User: The target is a bacterial molybdenum carrier.

Target sequence: MMTKKKRSSSLTIISGGQTGVDRGALDAALELDFPCGGWCPSGRIDEDGIIPAHYPLKELPQGGYKARTIQNLNDADGTLVVYFGDLEGGTELTVFHCMKQQRPYRLINGWEIAPERAVELALDFVQRHRLQSLNVAGPRASRRPEAEAYAYTVVRGLLERLI

Starting nanobody, numbered sequentially along the chain: QGQLVESGGGLVQPGGSLRLSCADAGDISNIVKMAWYRQAPGKERELVAVIYSDGSIFYADFVKGRFTISRDNAKSTLYLQMNSLKPEDTAMYYCARGYFNGDYYSLNYWGQGTRVTVSA

Modelled complex:
């Protein structure tokens, strides 16, 4: 009964499975049963070792964090970039590639924007660009301990609006 | 694509117990999670409990230790042991499975659910 209507308006969440923003986004999608996936590095690595097995990720045959970041932004219709103060590391890489390839992206500074407002910005981005898939990028937990909870709240709030 | 059949619901007094069962005839090789959801009249469907393929378990906050999710792989059956039932637990209960098809995770619901009524 309920599966028929949900399929036509669903959004797929894509991330690389790293700690922090990536993990928050996947957890939100899994808990709300939205389609989700993405590429992870060869060896299924994250900064703490091995990405937990229940995350539904494709492992690159060859390549690390940079390669899977590029593959994920290319697989998605648009990219939501969550950052805190400054763009750096893999998050900065994501933005540069989106700009260079003229792919839609939206920046959310988690130190400046409350989660409920970020949900509205993400929803507008998804709707304006008619996205069917959304890559979610941002810092790892060791760099920004608050990143996972923030991304989870924002992505969960976004997906709740799309039910 | 398999079929999920819920059973074990019923009418129970506050403080009582029920054990819900969900028979799963589907292929389990690609399962990411199995879960119980509930929907009370006039409310949105909500997650109750989930068991992931790696054995990790999550419970919704309202469960507060009263429910236990488990799976018997030999019988391909998911269970929800519900103790200390409250009137607020009155709802239709649905089981679901989610699996990874090589590209995406997706969740499937099959069945009509099983009704749990906790009357004061």
């Amino acid at each position: 009964m309920m599966t028929k209507k949900k399929r036509s308006s669903s959004l797929t969440i894509i991330s690389g499975g790293q700690t922090g923003v990536d993990r928050g986004a996947l957890d939100a999608a899994l808990e709300l049963d939205f389609p989700c996936g993405g590429w992870c590095p060869s060896g299924r690595i994250d900064e703490d070792g091995i990405i937990p097995a229940h995350y539904p990720l494709k492992e690159l045959p060859q390549g690390g964090y940079k390669a899977r970041t590029i593959q994920n932004l290319n697989d998605a219709d648009g990219t939501l970039v969550v950052y805190f103060g400054d763009l750096e590391g893999g998050t900065e890489l994501t933005v540069f590639h989106c700009m260079k390839q003229q792919r839609p992206y939206r920046l959310i500074n988690g130190w400046e924007i409350a989660p409920e407002r970020a949900v509205e910005l993400a929803l507008d981005f998804v709707q304006r660009h008619r996205l069917q898939s959304l890559n979610v990028a941002g810092p790892r937990a060791s760099r920004r301990p608050e990143a996972e909870a923030y991304a989870y709240t924002v992505v969960r709030g976004l997906l709740e609006r799309l039910i | 694509q398999g079929q999920l059949v819920e059973s074990g619901g019923g009418l129970v007094q506050p403080g009582g117990s029920l054990r819900l069962s969900c028979a799963d005839a589907g292929d389990i090789s690609n399962i990411v999670k199995m879960a119980w959801y509930r929907q009370a009249p006039g409310k949105e469907r909500e997650l109750v409990a989930v068991i992931y393929s790696d054995g990790s378990i999550f419970y919704a906050d309202f469960v507060k230790g009263r429910f236990t999710i488990s799976r018997d792989n030999a019988k391909s059956t998911l269970y929800l042991q519900m103790n200390s039932l409250k009137p607020e637990d009155t709802a239709m209960y649905y089981c679901a499975r989610g699996y990874f098809n090589g590209d995406y995770y997706s969740l499937n619901y099959w069945g009509q659910g099983t009704r749990v009524t906790v009357s004061a």

Every structure and outcome here reflects a prediction of the interface, not a laboratory measurement.

The first round is p.Ser53Phe, in the binder's CDR2. What happens?

Reply: Ser53 has no reliable contacts, because the starting design cannot be placed on the target with confidence. Predicted affinity falls with the replacement. The variant's placement is also uncertain, so contacts cannot explain the loss.

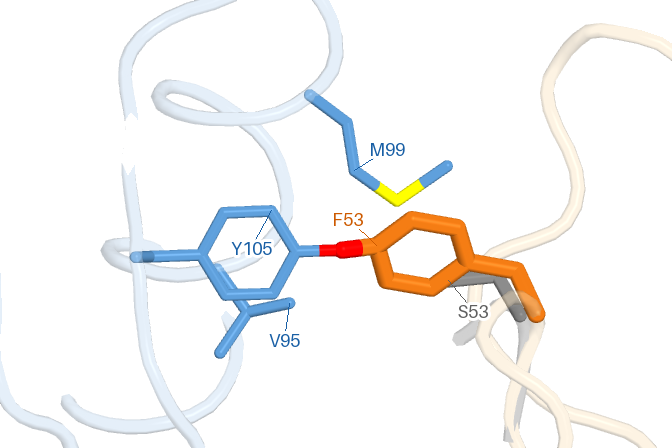
Close-up of p.Ser53Phe with the old binder laid onto the new pose, showing the old side chain in gray, the new one in orange, and target Val95, Met99 and Tyr105 in blue. In every panel, a dashed line is a polar contact in that particular model; the text goes by what most predictions agree on, which may be fewer bonds.

User: What about p.Tyr104Trp, in CDR3?

Reply: The tyrosine's partners are likewise unknown in the starting design. With tryptophan, predicted affinity falls. The larger ring brings no dependable binding mode, and the start remains the running best.

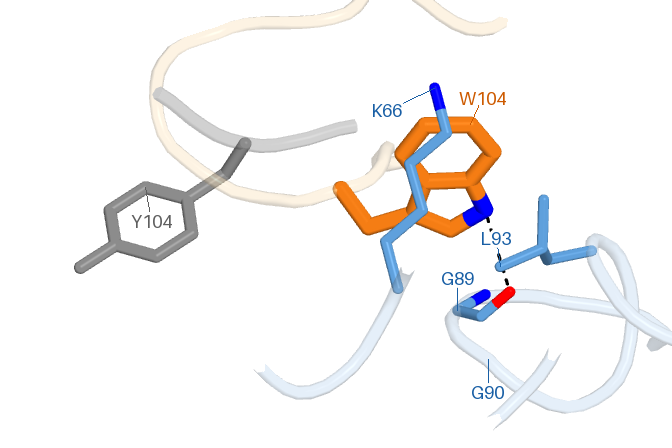
The p.Tyr104Trp site with target Lys66, Gly89, Gly90 and Leu93, the old binder overlaid on the new pose.

User: How does p.Tyr52Asp fare in CDR2?

Reply: This trades an aromatic ring, whose contacts are undefined, for a short acidic side chain. Predicted affinity falls. The binder still has no settled position, leaving the cause open.

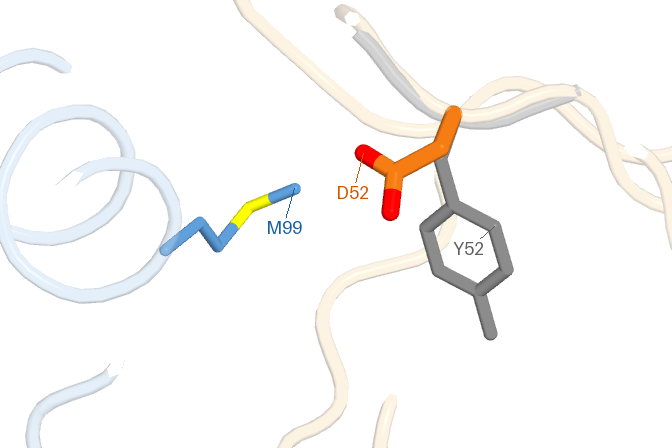
The p.Tyr52Asp site with target Met99, the old binder overlaid on the new pose.

User: And p.Asp54Lys, a charge reversal in the same loop?

Reply: No partner can be assigned to Asp54 in the starting design. The reversal lowers predicted affinity, and the resulting complex is too uncertain to show why. Aspartate stays.

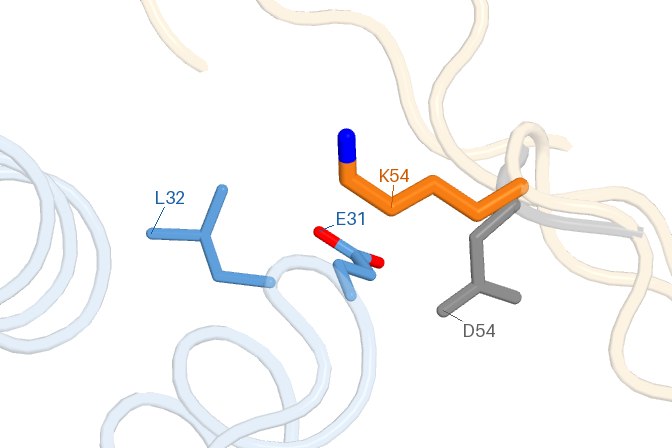
Target Glu31 and Leu32 beside p.Asp54Lys, with the old binder superimposed on the new pose.

User: What does p.Lys33Gly do in CDR1?

Reply: It removes a long, positive side chain with no established contacts so far. Predicted affinity falls, and no trustworthy pose emerges to interpret. The starting design is still the running best.

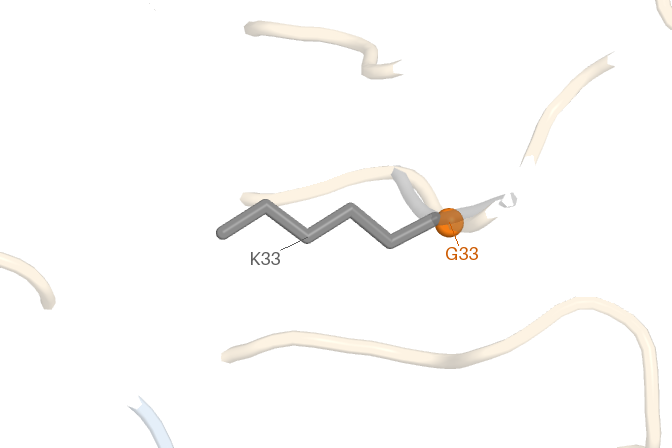
The p.Lys33Gly site, with the old binder superimposed on the new pose and no target residue near enough to draw.

User: Next is p.Phe58Lys, in CDR2. What is the result?

Reply: What Phe58 touches is unknown. Predicted affinity rises sharply with lysine. The binder now takes a well-defined pose in which its Lys58 forms a salt bridge with target Glu31. Pairing opposite charges, which phenylalanine cannot do, plausibly helps fix the binder's orientation. This variant becomes the running best.

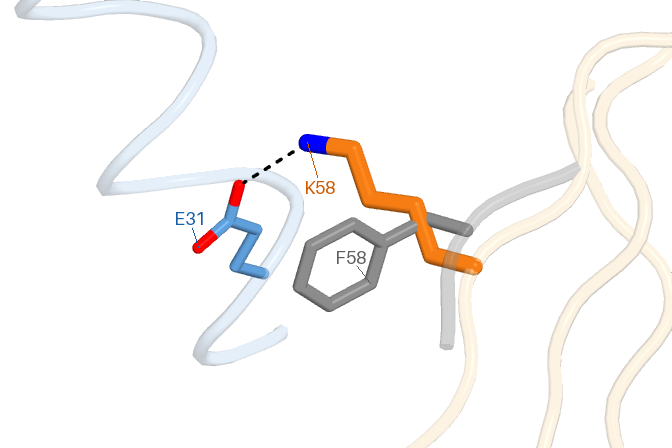
Close-up of p.Phe58Lys with target Glu31.

User: On that background, what comes of p.Asp54Arg?

Reply: In the running best, CDR2 Asp54 lies against target His54 and hydrogen-bonds to it. Predicted affinity falls steeply with arginine, and the pose is no longer reliable. A short carboxylate probably suits the histidine better than a long, positive side chain does. That also fits the earlier loss with lysine, although that round has no dependable structure.

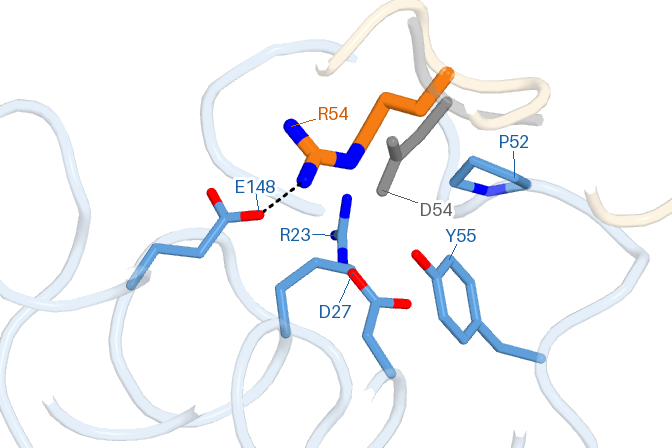
The p.Asp54Arg site with target Arg23, Asp27, Pro52, Tyr55 and Glu148, the old binder laid onto the new pose.

User: What happens with p.Gly102Ala, in CDR3?

Reply: Binder Gly102 only grazes the target's Lys58. Adding a methyl group causes a large fall in predicted affinity, and the binder loses its defined placement. So faint a contact hardly explains this. The loop may need a backbone shape that glycine allows, or there may be no room for a side chain.

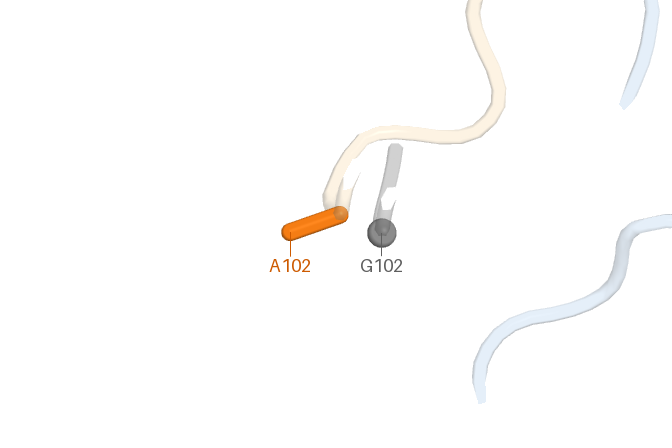
Close-up of p.Gly102Ala, with no target residue within drawing range.

User: How about p.Phe100Met, also in CDR3?

Reply: The Phe100 ring rests against target Pro56 and Leu57. Predicted affinity falls with methionine. It keeps the Pro56 contact but loses Leu57, while binder Tyr104 gains a contact with target Gly37. A broad, rigid ring seems to cover this patch better than a flexible chain, so phenylalanine stays.

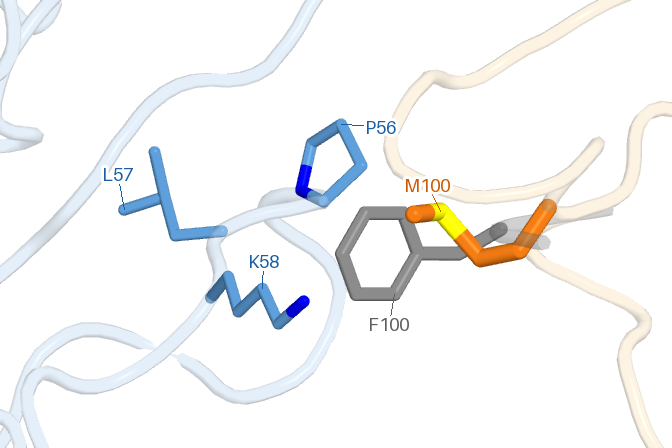
Target Pro56, Leu57 and Lys58 around p.Phe100Met.

User: What is the effect of p.Tyr105Leu?

Reply: Binder Tyr105, in CDR3, nestles among target Leu30, Asp33, Cys36 and Pro56. It also hydrogen-bonds to Asp33, and its backbone forms a hydrogen bond with that of Cys36. With leucine, predicted affinity falls a long way, and no credible pose remains. Leucine is hydrophobic but lacks the ring and hydroxyl, so it probably cannot reproduce this mix of packing and polar bonding.

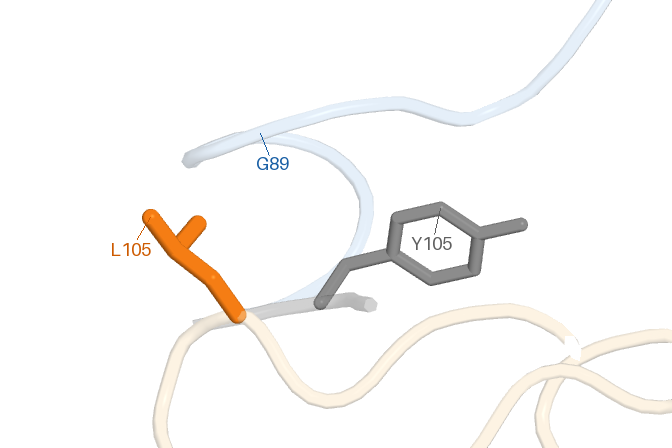
The p.Tyr105Leu site with target Gly89, the old binder overlaid on the new pose.

User: And p.Tyr105Arg at the same position?

Reply: The tyrosine again starts out against target Leu30, Asp33, Cys36 and Pro56. Predicted affinity falls heavily, and the binder's position becomes uncertain. Arginine could in principle pair with target Asp33, but together with the leucine result, this suggests that neither charge nor hydrophobicity alone substitutes for tyrosine.

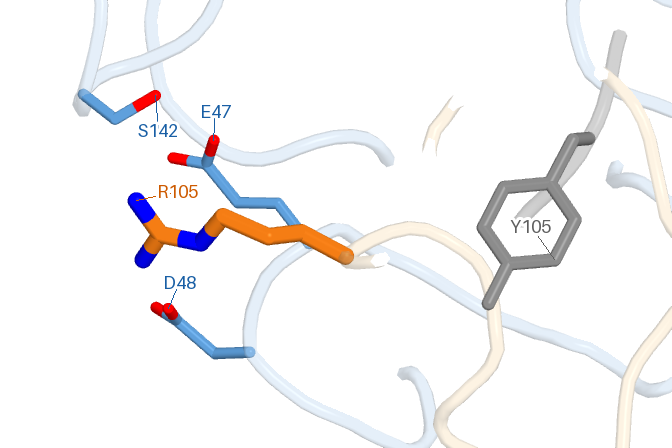
Target Glu47, Asp48 and Ser142 near p.Tyr105Arg, with the old binder superimposed on the new pose.

User: What does p.Tyr104Asp do next door?

Reply: In the running best, Tyr104 sits against target Thr12, Ile14 and Cys36. Aspartate sends predicted affinity sharply down and leaves the complex poorly defined. A likely reason is that a charged group is costly to bury on this largely nonpolar surface, and the short side chain offers little packing in return.

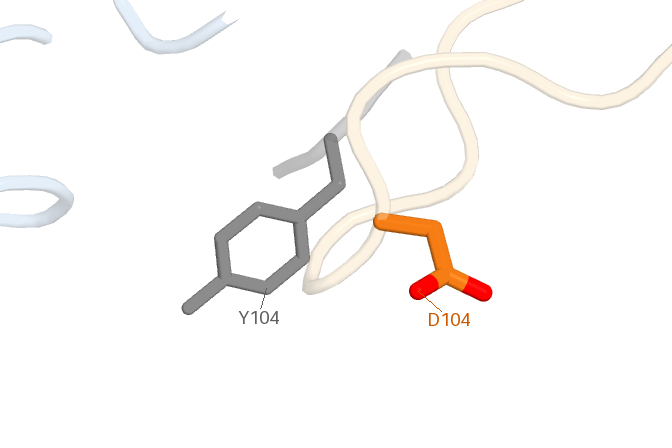
The p.Tyr104Asp site, with the old binder laid onto the new pose and no target residue close enough to show.

User: How does p.Gly102Gln turn out?

Reply: The CDR3 glycine has just its light contact with target Lys58. Predicted affinity falls greatly, with no convincing placement for the variant. Since small alanine and longer, polar glutamine both do badly, the problem is probably having a side chain here at all.

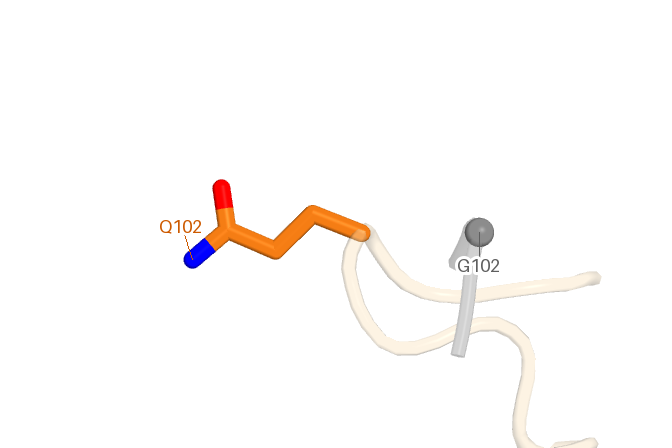
Close-up of p.Gly102Gln, with no target residue near enough to appear.

User: Back in CDR2, what about p.Ser53Asn?

Reply: Ser53 brushes target His54. Predicted affinity is essentially unchanged by the replacement. Asparagine reaches target Ala53 as well as His54, but both contacts are glancing and apparently add little. The running best keeps serine.

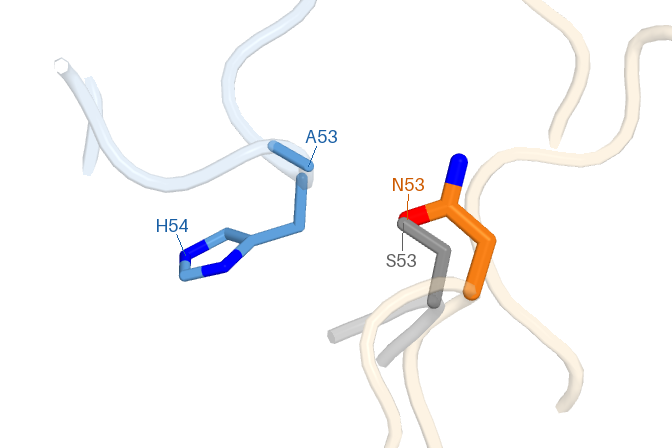
Close-up of p.Ser53Asn with target Ala53 and His54.

User: What follows from p.Tyr104Leu, in CDR3?

Reply: The tyrosine covers target Thr12, Ile14 and Cys36. Predicted affinity rises with leucine. It holds on to Thr12 and Cys36 but gives up Ile14, and elsewhere binder Val32 comes to rest against target His54. A compact nonpolar side chain may let the loop seat more comfortably, which would fit the losses with charged aspartate and, in the starting design, bulky tryptophan. The replacement joins p.Phe58Lys in the running best.

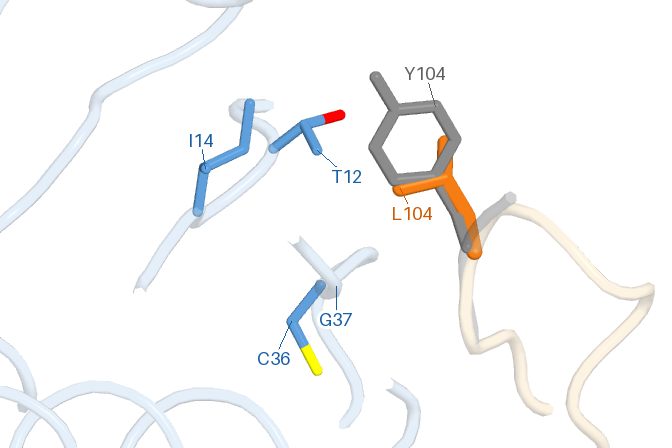
Target Thr12, Ile14, Cys36 and Gly37 around p.Tyr104Leu.

User: And p.Ser56Leu, in CDR2?

Reply: Binder Ser56 makes only marginal contact with target His54. This round raises predicted affinity. Leucine also just skims His54, and the packing of binder Val32 against that histidine is lost, so the contacts do not account for the gain. The replacement is carried forward into the running best.

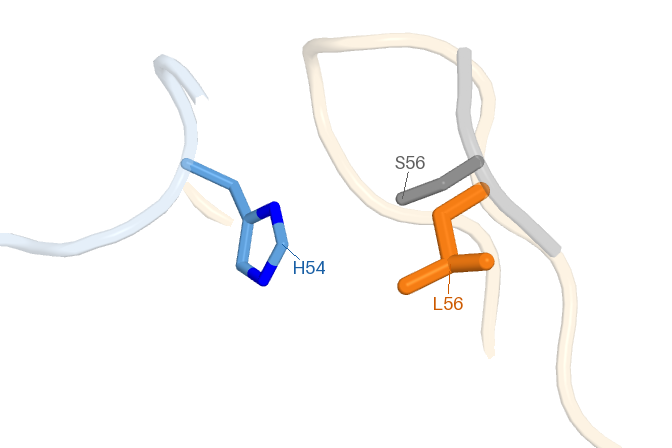
Close-up of p.Ser56Leu with target His54.

User: What happens with p.Phe100Asp?

Reply: Phe100, in CDR3, still lies across target Pro56 and Leu57. The fall in predicted affinity is large, and the binder can no longer be placed reliably. Methionine's smaller loss suggests that this patch needs nonpolar contact, which the ring supplies well, methionine partly and aspartate hardly at all.

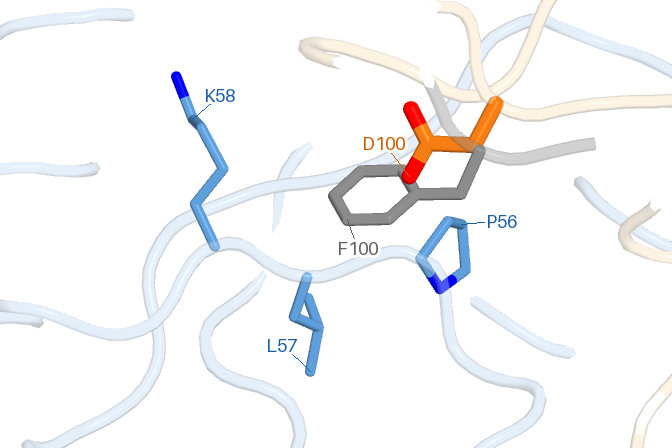
Target Pro56, Leu57 and Lys58 around p.Phe100Asp.

User: How does p.Ser53Gly fare?

Reply: The CDR2 serine touches target His54 only lightly. Predicted affinity falls with glycine, which makes no consistent target contact, so serine is retained. Extra flexibility may loosen the loop between binder Tyr52 and Asp54. With asparagine tolerated and phenylalanine unfavorable in the starting design, a small polar side chain seems to suit this position.

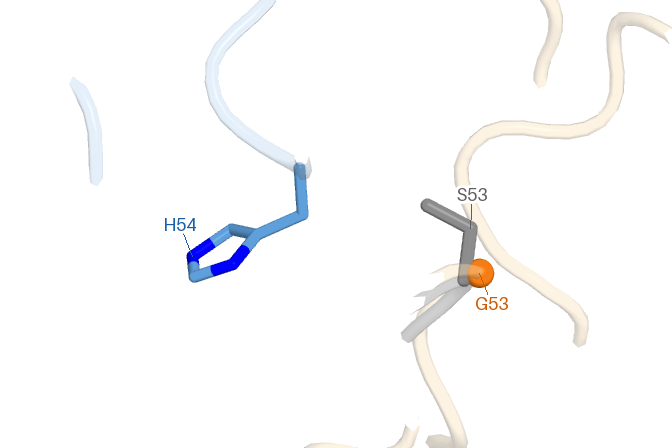
Close-up of p.Ser53Gly with target His54.

User: Which design is best overall?

Reply: It is the one carrying p.Ser56Leu, p.Phe58Lys and p.Tyr104Leu. Its predicted affinity is far above that of the start, and its interface is modelled with confidence.

Final sequence: QGQLVESGGGLVQPGGSLRLSCADAGDISNIVKMAWYRQAPGKERELVAVIYSDGLIKYADFVKGRFTISRDNAKSTLYLQMNSLKPEDTAMYYCARGYFNGDLYSLNYWGQGTRVTVSA

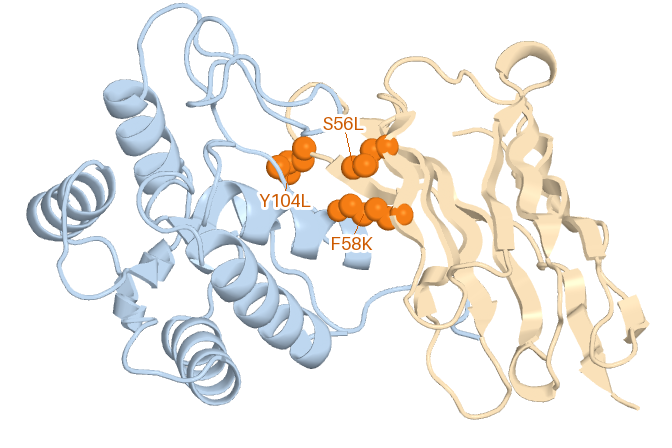
The whole final complex, with the target in pale blue, the binder in pale orange and the side chains that differ from the start as orange spheres.

User: What does this target want from a binder?

Reply: The predictions favor a CDR3 that covers the target's nonpolar surface. Binder Phe100 supplies a ring for target Pro56 and Leu57, and binder Leu104 a compact hydrophobic group for target Thr12 and Cys36. Binder Tyr105 combines packing around target Leu30 and Pro56 with hydrogen bonds to target Asp33 and the Cys36 backbone.

Around that core, they favor complementary polar groups: binder Lys58 opposite target Glu31, and binder Asp54 against target His54. In the final model, binder Tyr52 also leans on that histidine, binder Lys33 and framework Tyr37 engage target Asp33, and binder Asp103 forms a salt bridge with target Lys58, though no round tests these in a well-defined pose. Leucine is preferred to serine at binder position 56, for unclear reasons.

On the binder, the predictions argue against acidic residues at 100 or 104, a positive charge at 54, and giving up Tyr105. They also favor keeping glycine at 102 and a small polar residue at 53, positions that scarcely touch the target but may shape the loops that do.